User: What surface does this nanobody cover on biphenyl 2,3-dioxygenase from Chloroflexota?

Target: MSNERVASASDIPVGEVRVVECGGRSLAVSNVDGELYAIDNRCTHDDGPLGEGKLRNGRVICPRHGAAFDAKTGRVLSLPAVRNVQAFRVTVDGDDVFIDCEAAS

Starting nanobody: QVQLQESGGGLVQAGGSLRLSCAASGTTLRIIYMGWYRQAPGKEREFVAAILDDGDTEYADSVKGRFTISRDNAKNTVYLQMNSLKPEDTAVYYCAVLLLPPGRGYALAYWGQGTQVTVSS

A model of the two together, with the target as the first chain:
Amino acid sequence: MSNERVASASDIPVGEVRVVECGGRSLAVSNVDGELYAIDNRCTHDDGPLGEGKLRNGRVICPRHGAAFDAKTGRVLSLPAVRNVQAFRVTVDGDDVFIDCEAAS
Amino acid sequence: QVQLQESGGGLVQAGGSLRLSCAASGTTLRIIYMGWYRQAPGKEREFVAAILDDGDTEYADSVKGRFTISRDNAKNTVYLQMNSLKPEDTAVYYCAVLLLPPGRGYALAYWGQGTQVTVSS
Repeated sequence: MSNERVASASDIPVGEVRVVECGGRSLAVSNVDGELYAIDNRCTHDDGPLGEGKLRNGRVICPRHGAAFDAKTGRVLSLPAVRNVQAFRVTVDGDDVFIDCEAAS
Repeated sequence: QVQLQESGGGLVQAGGSLRLSCAASGTTLRIIYMGWYRQAPGKEREFVAAILDDGDTEYADSVKGRFTISRDNAKNTVYLQMNSLKPEDTAVYYCAVLLLPPGRGYALAYWGQGTQVTVSS
């Protein structure tokens, strides 16, 4: 397991989601009320890029067909998706964001 | 066996209103999503409105301001109040739900049989 520095926390404002790269993975990192959370960037419905979508009320909303996932846990919340996305642990040290992106479960 | 029963469809004049209902039965699982979709003849099924178990709602742009979705969690029932109906709203309306089985990486989707809404000019 390794924590990789993936972003500056200041680049991910409250209420927004961003795509980051971590260990060859694309992840969606959300700022939910000042706390950062990471999920896989691939929507389980259509592989849509979740981090290019919207963060609304703690949900990441895929930009293609609007499937929603819990920003903290990756749990599926709406059609057309029916499968969860993986969540990843985020650590913040000052302005540095680290993610353990090799601990695929 | 999970069953979804839609009701409230019918024939209505343009500018009129209808209220659709959909009751889910045959499950004790948490219903995390309840929604309405519609399909006109010769067209693909399209999203209309949805409500999550925290009460948050989504609407298609074509129905915003005219339709209101709500749910009664005690009855596992979702409603769609349709006001200012237009001939373009004519379709079969389908209820859909997602159920959350504990400890799984997926939700279970169920669909109703549909209820016809016809809006005449």

Reply: It covers a loop bearing target L77, S78 and L79, along with nearby R56, R59, R75 and V82 through N84. Numbering is sequential along each chain, without an antibody scheme. All structures and binding outcomes here are computed, not measured.

User: The first candidate combines E58R and G105A. Binder E58 salt-bridges target R56, and G105 shares a backbone hydrogen bond with target N84. Does it outperform the start?

Reply: No, predicted binding is alike, so the start remains the incumbent. Binder R58 trades the bridge for a hydrogen bond to target G66's backbone, perhaps an even exchange, while A105 keeps its bond.

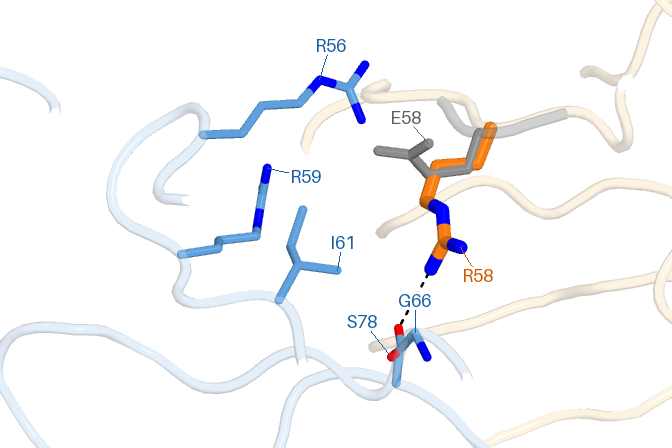
E58R near target R56 and G66, with the old side chain gray, the new orange and target residues blue. In every panel, a dashed line is a polar contact in that particular model; a bond that most other predictions lack is treated as absent in the text.

User: Binder A96 grazes target L79. A96L: keep or toss?

Reply: Toss; predicted binding worsens greatly. No reliable pose emerges, possibly because leucine needs more room than this site offers.

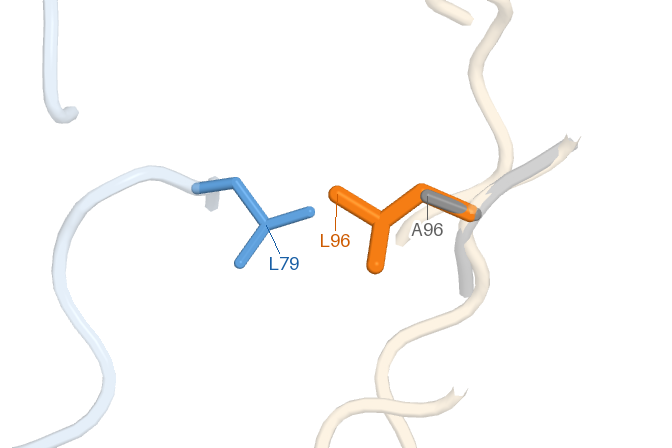
A96L near target L79, overlaid on the earlier pose.

User: Binder Y33 rests against target S78 and L79; D56 bridges target R56 and R59 and hydrogen-bonds N57. Is Y33F with D56N tolerated?

Reply: No, predicted affinity drops. The ring packing and hydrogen bond survive, but both bridges go, and binder E58 replaces D54 in pairing with target R59. Lost charge is a plausible cause, though neither edit is isolated.

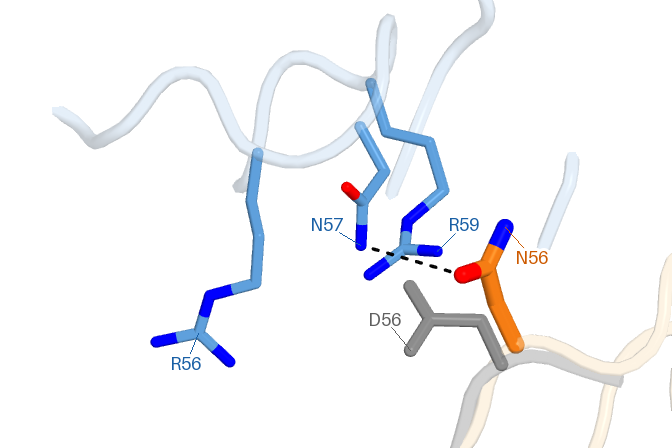
D56N near target R56, N57 and R59.

User: Does G105P, at the backbone contact with target N84, make a poorer binder?

Reply: No, it is predicted to bind better and becomes the incumbent. The same bond persists, so contacts don't explain the gain. Proline may stiffen CDR3 in a way alanine cannot.

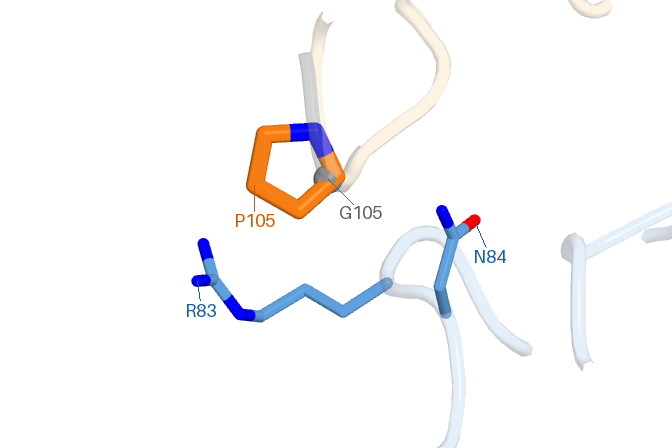
G105P near target R83 and N84.

User: Y33S, D54Y and D56Y replace the ring against target L79 and both aspartates bridging target R59. Which way does binding move?

Reply: Sharply downward in the prediction, with no dependable pose. Losing aromatic packing and two negative charges together probably leaves too little grip.

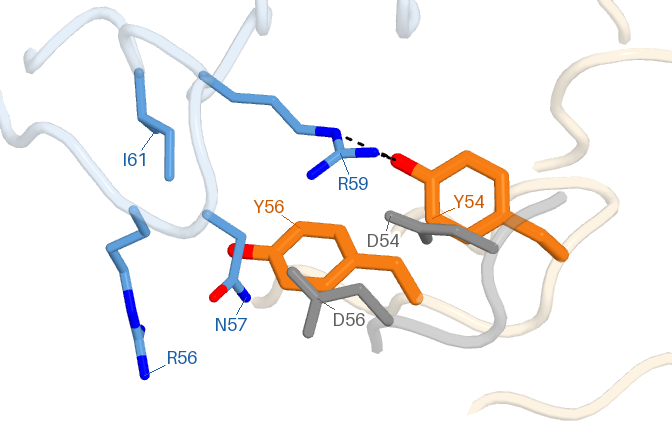
D54Y and D56Y near target R56 and R59.

User: Binder D54 pairs with target R59, and L98 lies against target S78 and L79. Does D54T with L98N outperform the incumbent?

Reply: No, it is predicted to underperform badly, and its placement is uncertain. The missing charge, a polar amide against target L79, or both could be responsible.

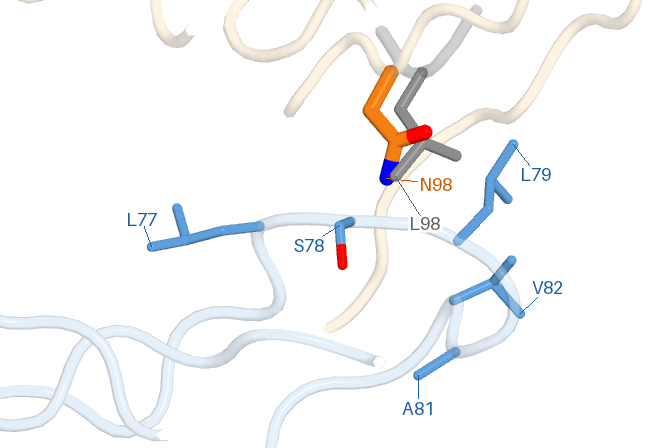
L98N near target S78 and L79.

User: Y33N, D54E and Y106I alter contacts with target S78 and L79, R59, and R83, respectively. Keep or toss?

Reply: Toss; modelled binding is far worse, without a convincing pose. The charge is preserved, so I suspect the two lost rings, although glutamate's extra length could matter.

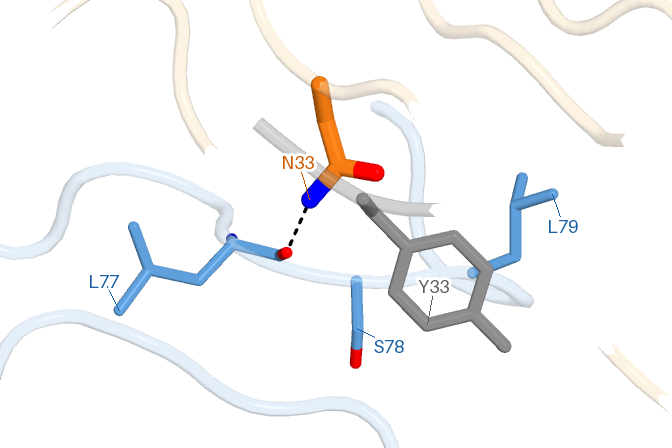
Y33N near target S78 and L79.

User: Binder L52 and D54 contact target R59, while P105 bonds to target N84. Are L52Q, D54Y and P105R tolerated together?

Reply: No, much predicted affinity is lost. Binder Q52 touches target L77 and hydrogen-bonds its backbone, Y54 only brushes target R59 and L77, and R105 retains its backbone bond. Losing the salt bridge and proline's rigidity may both hurt.

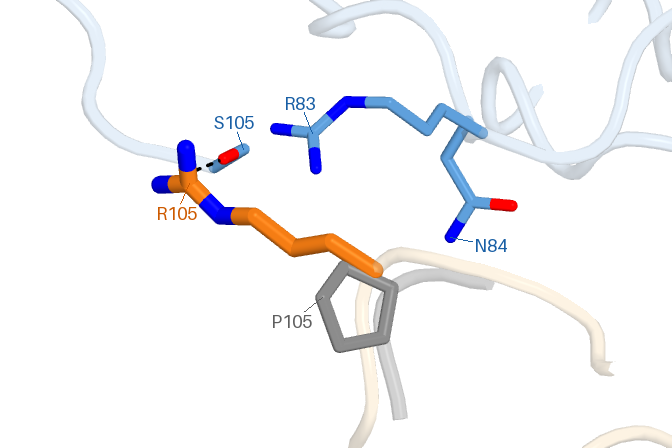
P105R near target R83 and N84.

User: D54E, D56Y and L98W change the acids facing target R59 and the leucine against target L79. Is this candidate a poorer binder?

Reply: Yes, far poorer by prediction, with no settled pose. Tryptophan may crowd the target loop while D56Y removes a useful charge.

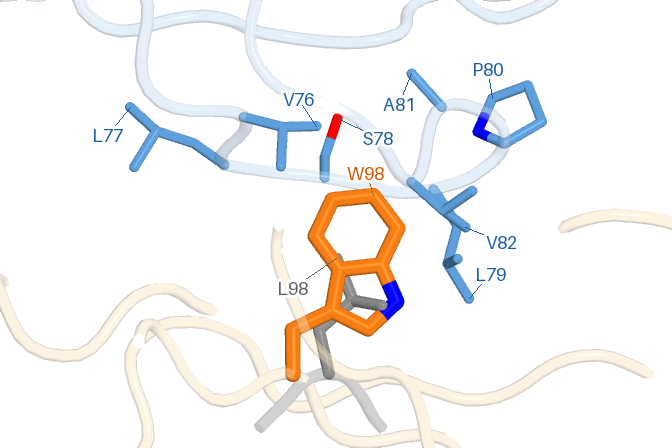
L98W near target S78, L79 and V82.

User: Binder L52 leans on target R59; A109 skims target L79 and V82. Where do L52Y and A109P take binding?

Reply: Upward: predicted binding improves, and both edits carry forward. Binder Y52 now also reaches target L77 and S78, while P109 nestles against target V82. Broader packing probably helps, but the credit cannot be divided.

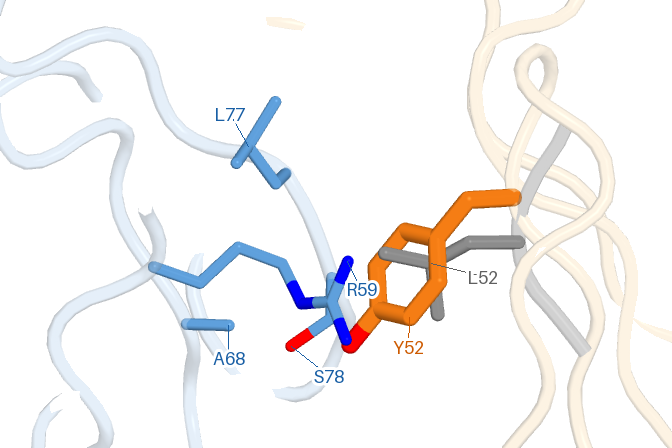
L52Y near target R59, A68, L77 and S78.

User: Y33H and Y106N replace the tyrosines against target S78, L79 and R83. Does this candidate outperform the new incumbent?

Reply: No, its computed binding is far weaker. Binder H33 keeps target S78 but loses L79, while N106 still meets target R83. Binder Y37 also leaves target L79, and a bridge to target R56 and the N84 bond disappear, suggesting that smaller side chains unsettle the wider interface.

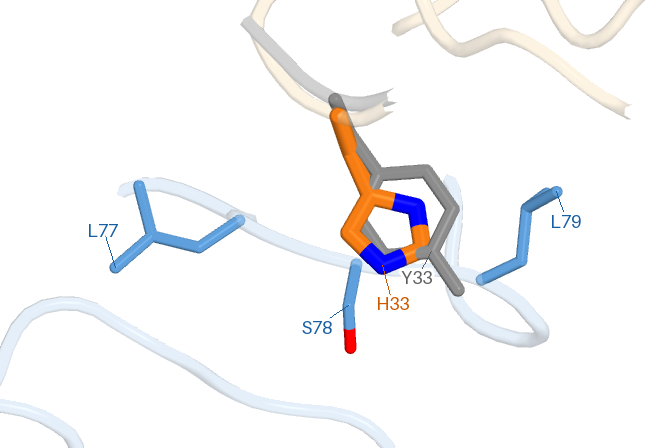
Y33H near target S78 and L79.

User: Binder T57 hardly contacts target R56 in the incumbent. T57D: keep or toss?

Reply: Either; predicted binding is essentially unaffected, and the incumbent stays. Binder I32 gains packing against target L77, but D57 remains peripheral, apparently poorly placed for a salt bridge.

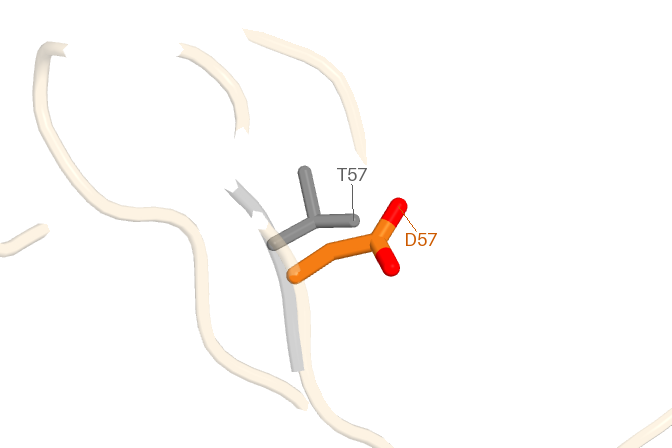
T57D, with no target residue close enough to draw.

User: Binder R104 just brushes target N84. Is R104E tolerated?

Reply: Yes, with predicted affinity about unchanged, so it is not adopted here. Binder E104 makes a backbone hydrogen bond with target R75, and I32 meets target L77, seemingly without net benefit.

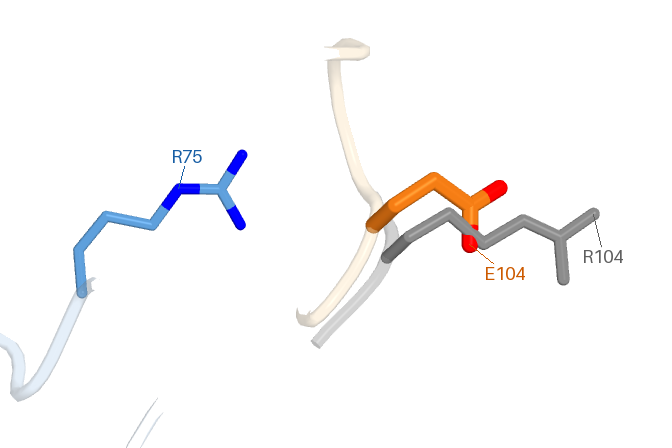
R104E near target R75.

User: Does A96R, replacing the alanine at the edge of target L79, make a poorer binder?

Reply: Yes, it is predicted to be much poorer and has no trustworthy pose. With leucine also failing, bulk looks like the shared problem.

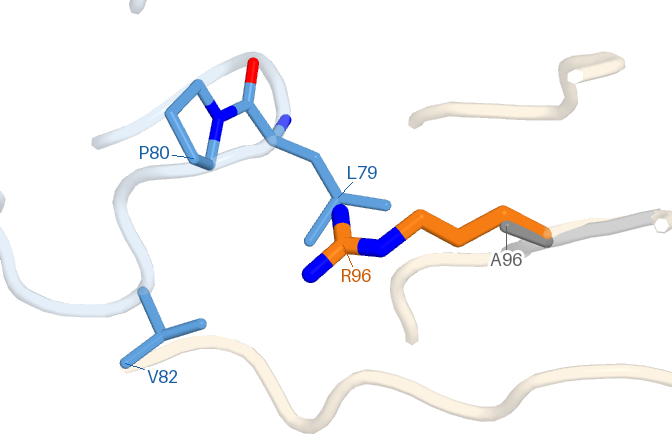
A96R near target L79, P80 and V82, overlaid on the earlier pose.

User: Binder L99 has no consistent target contact, L100 lies against target R75, and R104 grazes target N84. Which way do L99A, L100D and R104E move binding?

Reply: Upward in the prediction, making this the incumbent. Binder D100 salt-bridges target R75, E104 makes its backbone bond to that arginine, and A99 still lacks a steady partner. Since R104E alone is neutral, the new charge pair is the likeliest reason, though L99A may contribute.

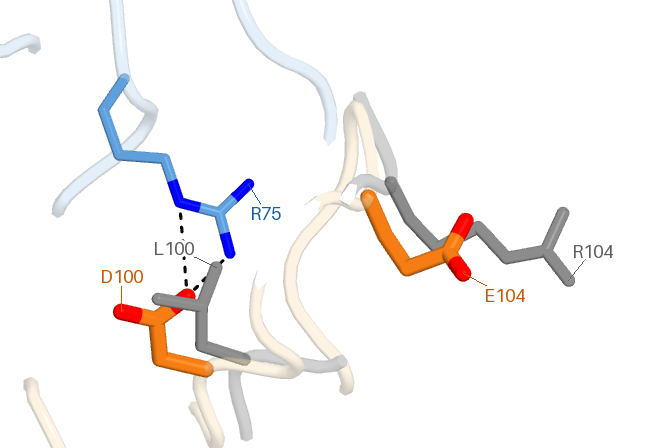
L100D and R104E near target R75.

User: Binder L98 still sits against target S78 and L79. Does L98F outperform the incumbent?

Reply: No, predicted binding falls steeply, and no pose is reliable. Phenylalanine is also hydrophobic, so leucine's size and shape probably matter.

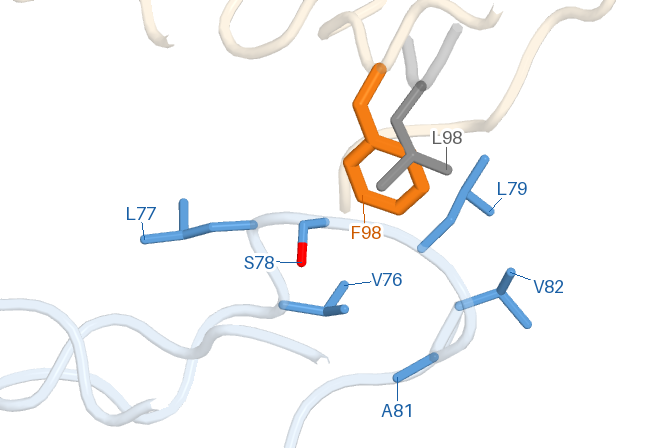
L98F near target S78, L79 and V82.

User: I32Y changes the residue against target L77, and L98Y the one against target S78 and L79. Keep or toss the pair?

Reply: Toss; modelled binding is much worse, with placement unresolved. That fits a ring crowding binder position 98, while the effect of I32Y remains unknown.

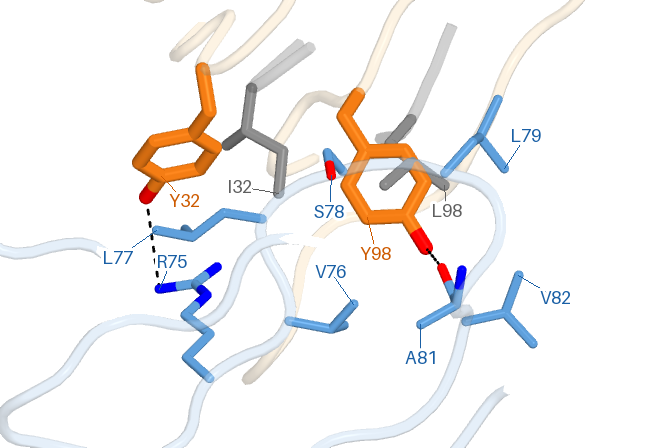
I32Y and L98Y near target L77, S78 and L79.

User: Binder Y33 contacts target S78 and L79, D100 bridges target R75, and Y106 engages target R75 and R83. Are Y33F, D100Y and Y106R tolerated?

Reply: No, predicted affinity falls heavily. Binder F33 keeps its packing, but Y100 only hydrogen-bonds target R75, and R106 finds no lasting partner. Backbone bonds from binder E104, P105 and A107 vanish too, suggesting that this stretch of CDR3 lifts away.

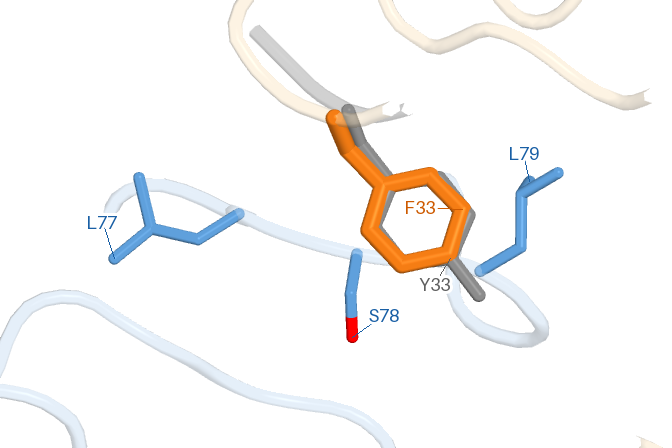
Y33F near target L77, S78 and L79.

User: Which design comes out best?

Reply: The one carrying L52Y, L99A, L100D, R104E, G105P and A109P, which is predicted to bind far better than the start: QVQLQESGGGLVQAGGSLRLSCAASGTTLRIIYMGWYRQAPGKEREFVAAIYDDGDTEYADSVKGRFTISRDNAKNTVYLQMNSLKPEDTAVYYCAVLADPPGEPYALPYWGQGTQVTVSS

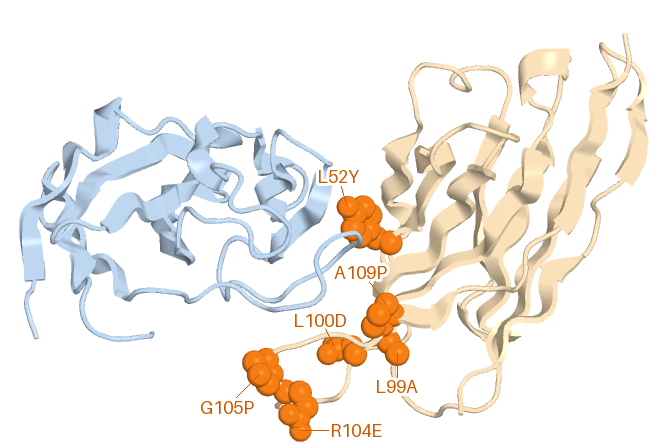
The final complex, with the target pale blue, the binder pale orange and side chains that differ from the start as orange spheres.

User: What does this target want from a binder?

Reply: The predictions favor snug packing flanked by acids. Binder Y33, Y37, L98 and W111 gather around target L79, I32 and Y52 cover target L77, and Y106 lies against target R83. Binder D54, D56 and E58 pair with the target's R56 and R59 patch, and D100 with target R75. Placement seems to matter, since an extra acid at binder 57 or 104 alone changes little.

They also favor prolines at binder 105 and 109, in a CDR3 that keeps its backbone bonds to target V82 and N84. Of the adopted edits, only G105P shows a benefit by itself.

The clearest things to avoid are bulk at binder 96 and an aromatic ring at 98. Replacing binder Y33, D54, D56 or Y106 is also disfavored, though that evidence comes entirely from combined edits.